Scientist: The target is a DUF1905 domain-containing protein: MAGTRFEFEAELWRWEARTDSWVFAALPEDVSDEIAELPLPPAGFGSVKVEVTLGAQRWSTSVFPDAQRKTFVVPIKAAVRRAEGVDVGDRVTIGVETLL

The starting nanobody, numbered sequentially, is: EVQLVESGGGLVQPGGSLTLSCAASGFTISDQLMAWYRQAPGKKRELVAGIIEDEDPLYMDSVKGRFTISRDNAKNSVYLQMNSLRAEDTAVYYCATLAVPFSRRPFEGESSLLWGQGTLVTVSS

The two are predicted to dock like this:
Amino acid sequence: MAGTRFEFEAELWRWEARTDSWVFAALPEDVSDEIAELPLPPAGFGSVKVEVTLGAQRWSTSVFPDAQRKTFVVPIKAAVRRAEGVDVGDRVTIGVETLL
Amino acid sequence: EVQLVESGGGLVQPGGSLTLSCAASGFTISDQLMAWYRQAPGKKRELVAGIIEDEDPLYMDSVKGRFTISRDNAKNSVYLQMNSLRAEDTAVYYCATLAVPFSRRPFEGESSLLWGQGTLVTVSS
Repeated sequence: MAGTRFEFEAELWRWEARTDSWVFAALPEDVSDEIAELPLPPAGFGSVKVEVTLGAQRWSTSVFPDAQRKTFVVPIKAAVRRAEGVDVGDRVTIGVETLL
Repeated sequence: EVQLVESGGGLVQPGGSLTLSCAASGFTISDQLMAWYRQAPGKKRELVAGIIEDEDPLYMDSVKGRFTISRDNAKNSVYLQMNSLRAEDTAVYYCATLAVPFSRRPFEGESSLLWGQGTLVTVSS
């Protein structure tokens, strides 16, 4: 059975207000709710394994729940950011496909 | 059952070194955000170091250059190498991951983190 794919725009932000913080994008609430309702085996307790696309880049990671934001968040790797010329504060189009 | 078990804490003199270990069971750490937090008496629990996939590790400023987080996916374990220890590093150290409680509230509550029981590090003469 193929996974479910979502596409959305999101702003890149720092995980922590600290030097050299990781960079994430938040999934929209409706996309997050749909993913949370899918009958998928959880990877590590509710993180969900996904394939992510951004521009020409495609990689595997997980979306992680963020209780403060009430959504899943997805890490945007430094290598991806360099290759696509994007940084904190930019709005980007992100594709996320769940894996089964 | 799913657990994080810290070990390696103890009493050490200022300037000394200590290696903390965190063994995970019931899930695979390789695609999780793993972190070390610490809580000193009378203080809030604070992030010490974090590691995710192939990203550069994240460190709090006061431990940069002294602490190194690492993981061994084959052993399903995360480590914290602590060098040049200072009295202010005295705390209970917790291994943590971004996990939801098993059943239903991925976005609810103060924290989405799964925690271990902690291991005490005391830096004293």

Colleague: Every structure and effect on binding here comes from a computer prediction, and none is measured.

Scientist: What happens with phenylalanine in place of the binder's Gly50 and histidine in place of Phe107?

Colleague: The mutant is predicted to bind worse. Phe107 nestles against target Ser32, Pro65, Lys70, Thr71 and Phe72, which may suit polar histidine less well. The mutant's placement is uncertain, so neither substitution can be blamed.

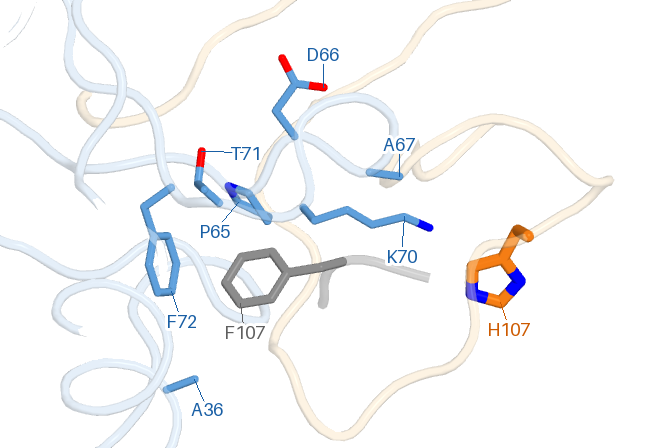
Histidine (orange) in place of Phe107 (gray), overlaid on the earlier pose, near target Pro65 and Phe72 (blue). Only one of the repeated predictions is pictured each time, with dashes for its possible hydrogen bonds; some don't hold up in repeat predictions, and the text doesn't count them.

Scientist: And lysine in place of Gln32, with valine in place of Ser112?

Colleague: That is predicted to be neutral. Hydrogen bonds to target Ser47 and the Ala67 backbone disappear, but lysine leans on target Phe45, and binder Glu53 bonds to target Ser62, perhaps compensating.

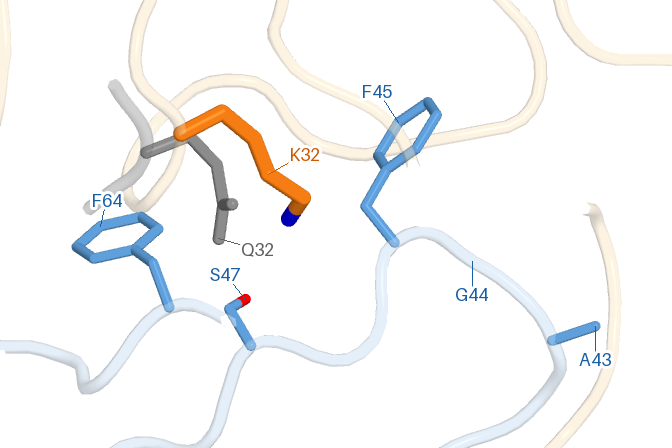
Lysine in place of Gln32, near target Phe45 and Ser47.

Scientist: What about glycine in place of Ala99 and tyrosine in place of Phe102, both in CDR3?

Colleague: This mutant is predicted to bind better and becomes the incumbent. Tyrosine meets target Pro42 and Gly44, where phenylalanine has no lasting contact. Glycine eases away from target Phe45 while binder Pro101 settles against it, suggesting a better loop fit.

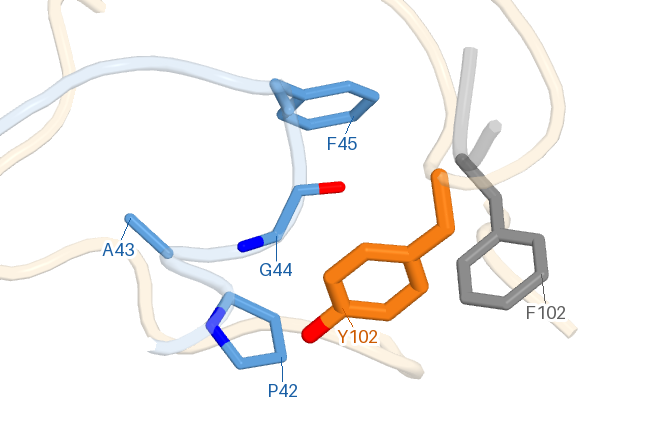
Tyrosine in place of Phe102, near target Pro42 and Gly44.

Scientist: Valine in place of Phe27, and lysine in place of Ser112?

Colleague: Together they are expected to hurt. Valine, in CDR1, still reaches target Phe45, but lysine loses serine's hydrogen bonds to the target backbone at Pro65 and Ala67, apparently without enough compensation.

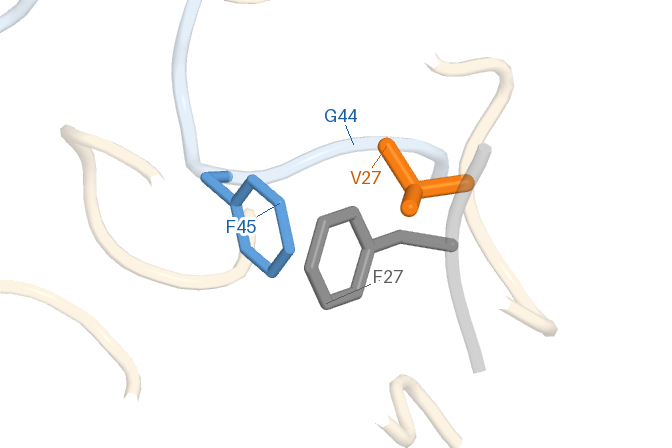
Valine in place of Phe27, near target Gly44 and Phe45.

Scientist: Asparagine in place of Gln32, and alanine in place of Gly99?

Colleague: The pair underperforms in silico. The shorter amide gives up glutamine's bond to target Ser47 and its packing against Phe45. Alanine only grazes the target, and its methyl may restrict the loop.

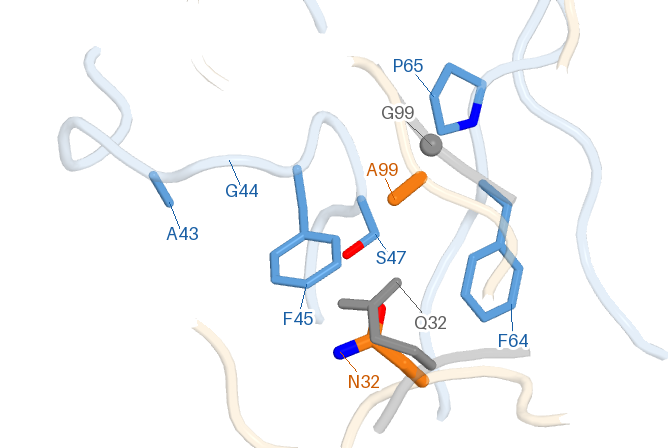
Asparagine in place of Gln32 and alanine in place of Gly99, near target Phe45 and Ser47.

Scientist: How about threonine in place of Leu58 and phenylalanine in place of Leu98?

Colleague: Predicted binding hardly changes, so the incumbent stays. Threonine, in CDR2, adds hydrogen bonds to target Asp20 and Ser21 but leaves Trp15, which phenylalanine picks up. Binder Leu33 and Leu47 also lose that tryptophan, so the changes may cancel.

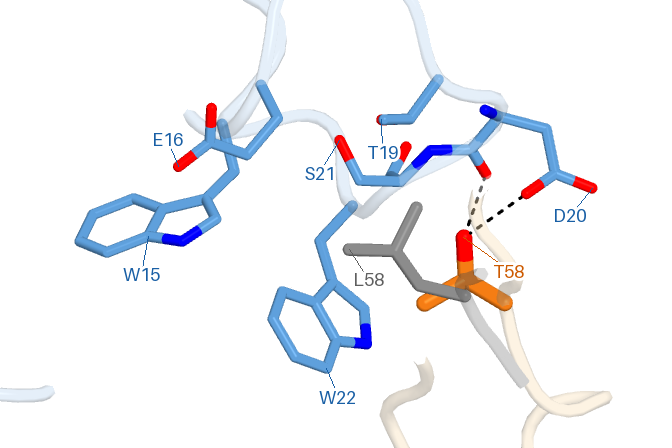
Threonine in place of Leu58, near target Asp20, Ser21 and Trp22.

Scientist: Tyrosine in place of both Thr97 and Ser112?

Colleague: That is predicted to be deleterious. Position 97 touches target Phe45 either way, while Tyr112 finds no steady partner, perhaps because its ring cannot fit where serine bonds to the target backbone.

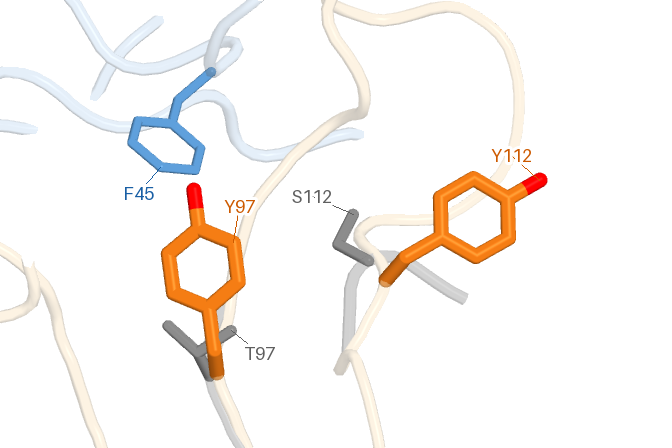
Tyrosine in place of Thr97 and Ser112, with the old binder overlaid, near target Phe45.

Scientist: Phenylalanine in place of Pro101, and glycine in place of Phe107?

Colleague: This mutant is predicted to bind worse. Position 101 keeps target Phe45, but glycine merely brushes target Lys70. Uncovering the patch around target Pro65 and Phe72 is the likely cost.

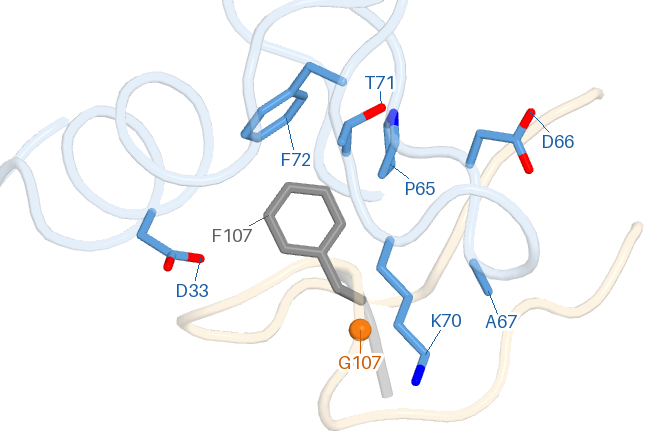
Glycine in place of Phe107, near target Pro65, Lys70 and Phe72.

Scientist: What of methionine in place of Glu55 and leucine in place of Tyr102?

Colleague: They are expected to make little difference. Methionine keeps target Lys77 and adds nonpolar contact with Trp22 and Pro75. Leucine trades target Pro42 and Gly44 for Gly46. Neither is carried forward.

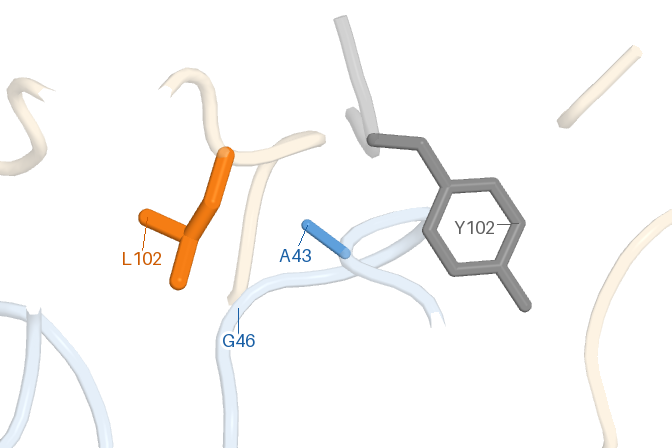
Leucine in place of Tyr102, with the old binder overlaid, near target Ala43 and Gly46.

Scientist: And leucine in place of Tyr102 alongside asparagine in place of Gly99?

Colleague: That combination is expected to hurt. Asparagine gains no packing, leucine has no stable contact, and binder Leu98 loses target Phe64. Since leucine is tolerated in the previous mutant, suspicion falls on enlarging position 99.

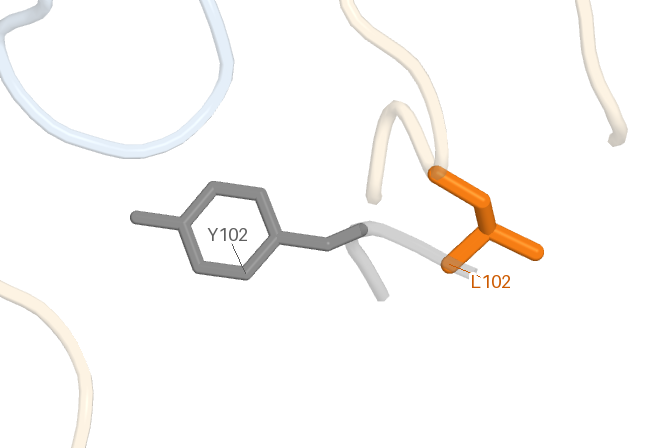
Leucine in place of Tyr102, with the old binder overlaid and no target residue close enough to draw.

Scientist: Methionine in place of Phe27, with histidine in place of Arg105?

Colleague: The mutant roughly matches the incumbent in silico and is set aside. Methionine preserves hydrophobic contact with target Phe45. Arginine's salt bridge to target Glu37 goes, possibly offset by one between binder Asp54 and target Lys77.

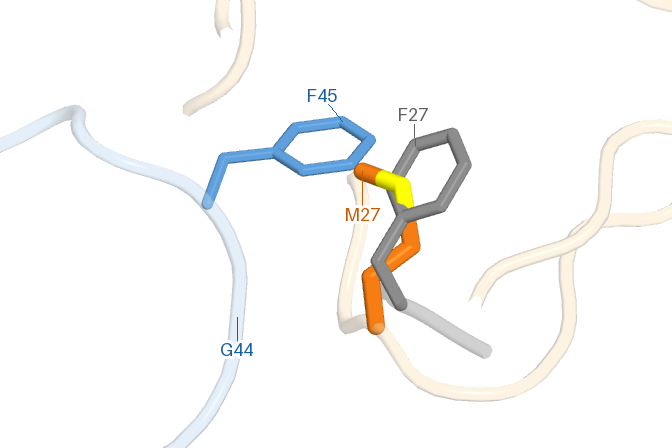
Methionine in place of Phe27, near target Gly44 and Phe45.

Scientist: Tyrosine in place of Ile52, and glycine in place of Ser103?

Colleague: These are predicted to be beneficial, and both join the incumbent. Tyrosine, in CDR2, keeps target Trp22 and Pro75, trades Phe64 for Ile76 and Lys77, and hydrogen-bonds to Arg81 and the Val23 backbone. A ring with a polar tip seems to suit this mixed surface. Position 103 holds no contact either way, though glycine could act indirectly.

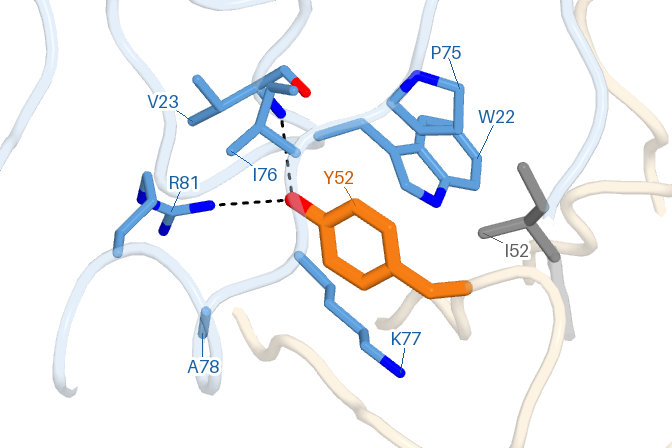
Tyrosine in place of Ile52, near target Trp22, Pro75 and Arg81.

Scientist: How about alanine in place of Tyr59 and tryptophan in place of Tyr102?

Colleague: The result underperforms in silico. Tryptophan packs along target Leu40, Pro41, Pro42 and Gly44 and adds backbone hydrogen bonds, while alanine loses only a faint touch on target Asp20. Some packing disappears elsewhere, but the contacts offer no clear explanation.

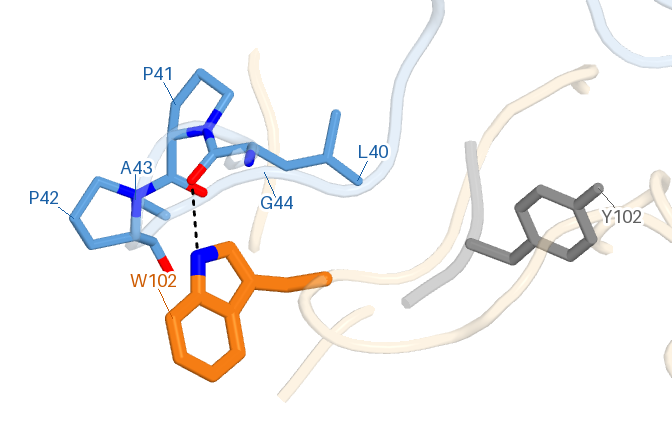
Tryptophan in place of Tyr102, with the old binder overlaid, near target Pro41 and Pro42.

Scientist: Isoleucine in place of Tyr52, and aspartate in place of Glu110?

Colleague: This mutant is predicted to bind worse. Isoleucine still packs against target Trp22 and Pro75 but cannot supply tyrosine's hydrogen bonds. Aspartate only skims target Ala67 and Gln68, so position 52 is the likelier cause.

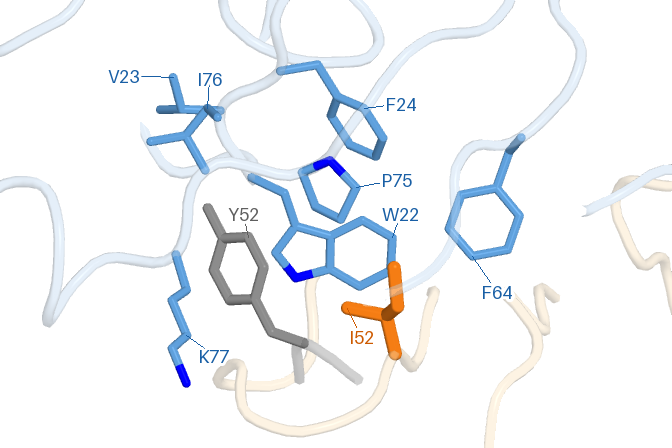
Isoleucine in place of Tyr52, near target Trp22, Phe64 and Pro75.

Scientist: Valine in place of Ile51, with phenylalanine in place of Leu58?

Colleague: The pair outperforms in silico, giving a new incumbent. Position 51 loses a backbone hydrogen bond to target Trp22. Phenylalanine covers target Asp20, Ser21 and Trp22 as leucine does, perhaps more fully, and binder Tyr52 gains target Thr61 and Phe64. Either substitution could be responsible.

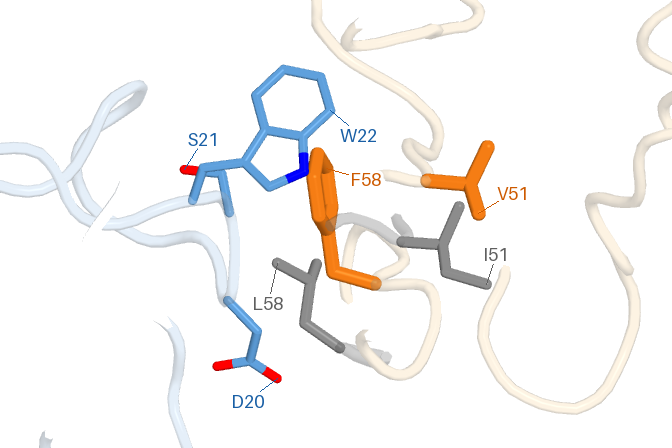
Phenylalanine in place of Leu58 and valine in place of Ile51, near target Asp20, Ser21 and Trp22.

Scientist: What about proline in place of Gly50 and alanine in place of Ser112?

Colleague: That mutant is predicted to bind far worse. Proline gains packing against target Trp15 and Trp22 but may distort the base of CDR2. Alanine lacks the hydroxyl for bonding to the target backbone at Pro65 and Ala67. Valine's earlier tolerance there suggests proline contributes to the damage.

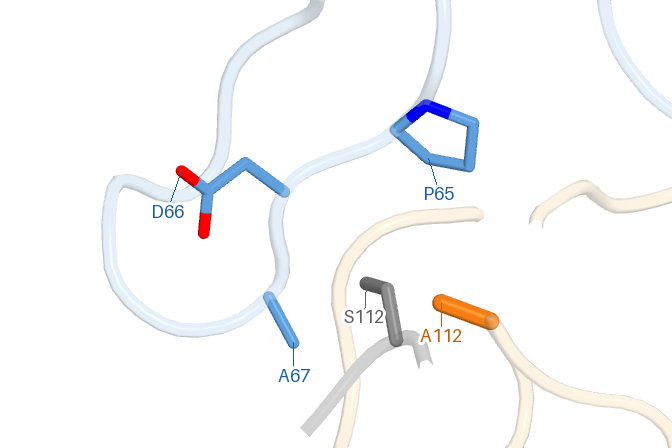
Alanine in place of Ser112, near target Pro65 and Ala67.

Scientist: Leucine in place of Phe58, and arginine in place of Leu98?

Colleague: They are predicted to be deleterious. Position 58 loses its ring and swaps target Asp20 for Trp15. Arginine leaves target Trp15 and Phe64 for Pro65, plausibly because its charge suits that hydrophobic spot poorly.

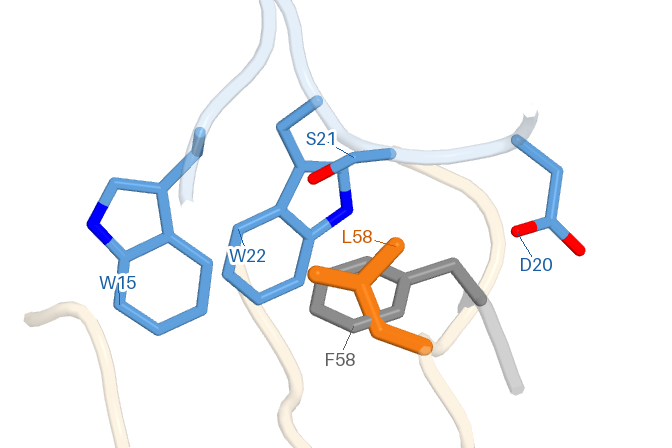
Leucine in place of Phe58, near target Trp15, Asp20 and Trp22.

Scientist: Which design comes out best?

Colleague: The incumbent, predicted to bind far better than the start, carries Val51, Tyr52, Phe58, Gly99, Tyr102 and Gly103: EVQLVESGGGLVQPGGSLTLSCAASGFTISDQLMAWYRQAPGKKRELVAGVYEDEDPFYMDSVKGRFTISRDNAKNSVYLQMNSLRAEDTAVYYCATLGVPYGRRPFEGESSLLWGQGTLVTVSS

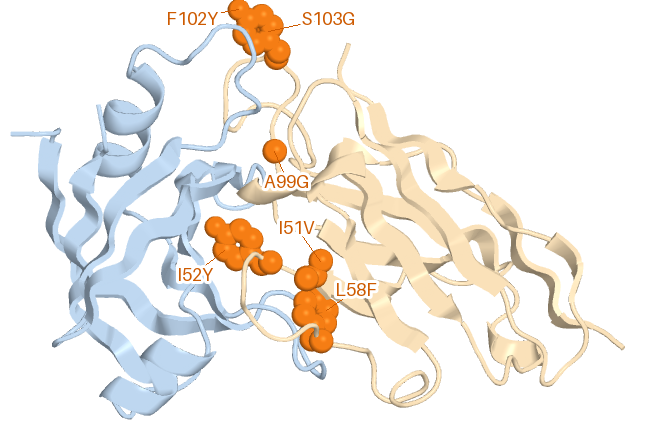
The final complex, with the target pale blue, the binder pale orange and side chains differing from the start as orange spheres.

Scientist: So what does this target want from a binder?

Colleague: The predictions favor hydrophobic cover for its aromatic residues: binder Phe107 against target Phe72, Leu98 against target Trp15 and Phe64, and Phe58 against target Trp22. Binder Val2, Phe27 and Leu114 gather around target Phe45, whose backbone bonds to binder Val100. At binder position 52, they favor tyrosine, which both packs and hydrogen-bonds.

They also lean toward glycine at binder positions 50 and 99, and a small hydroxyl at 112 to reach the target backbone. In the best model, acidic binder residues pair with target Lys49 and Lys77.

Because the substitutions come in pairs, these individual preferences are inferences. With that caution, the predictions argue against replacing the binder's Phe107, putting a charge at 98, enlarging 50 or 99, or assuming that extra contacts, like tryptophan's at 102, must help.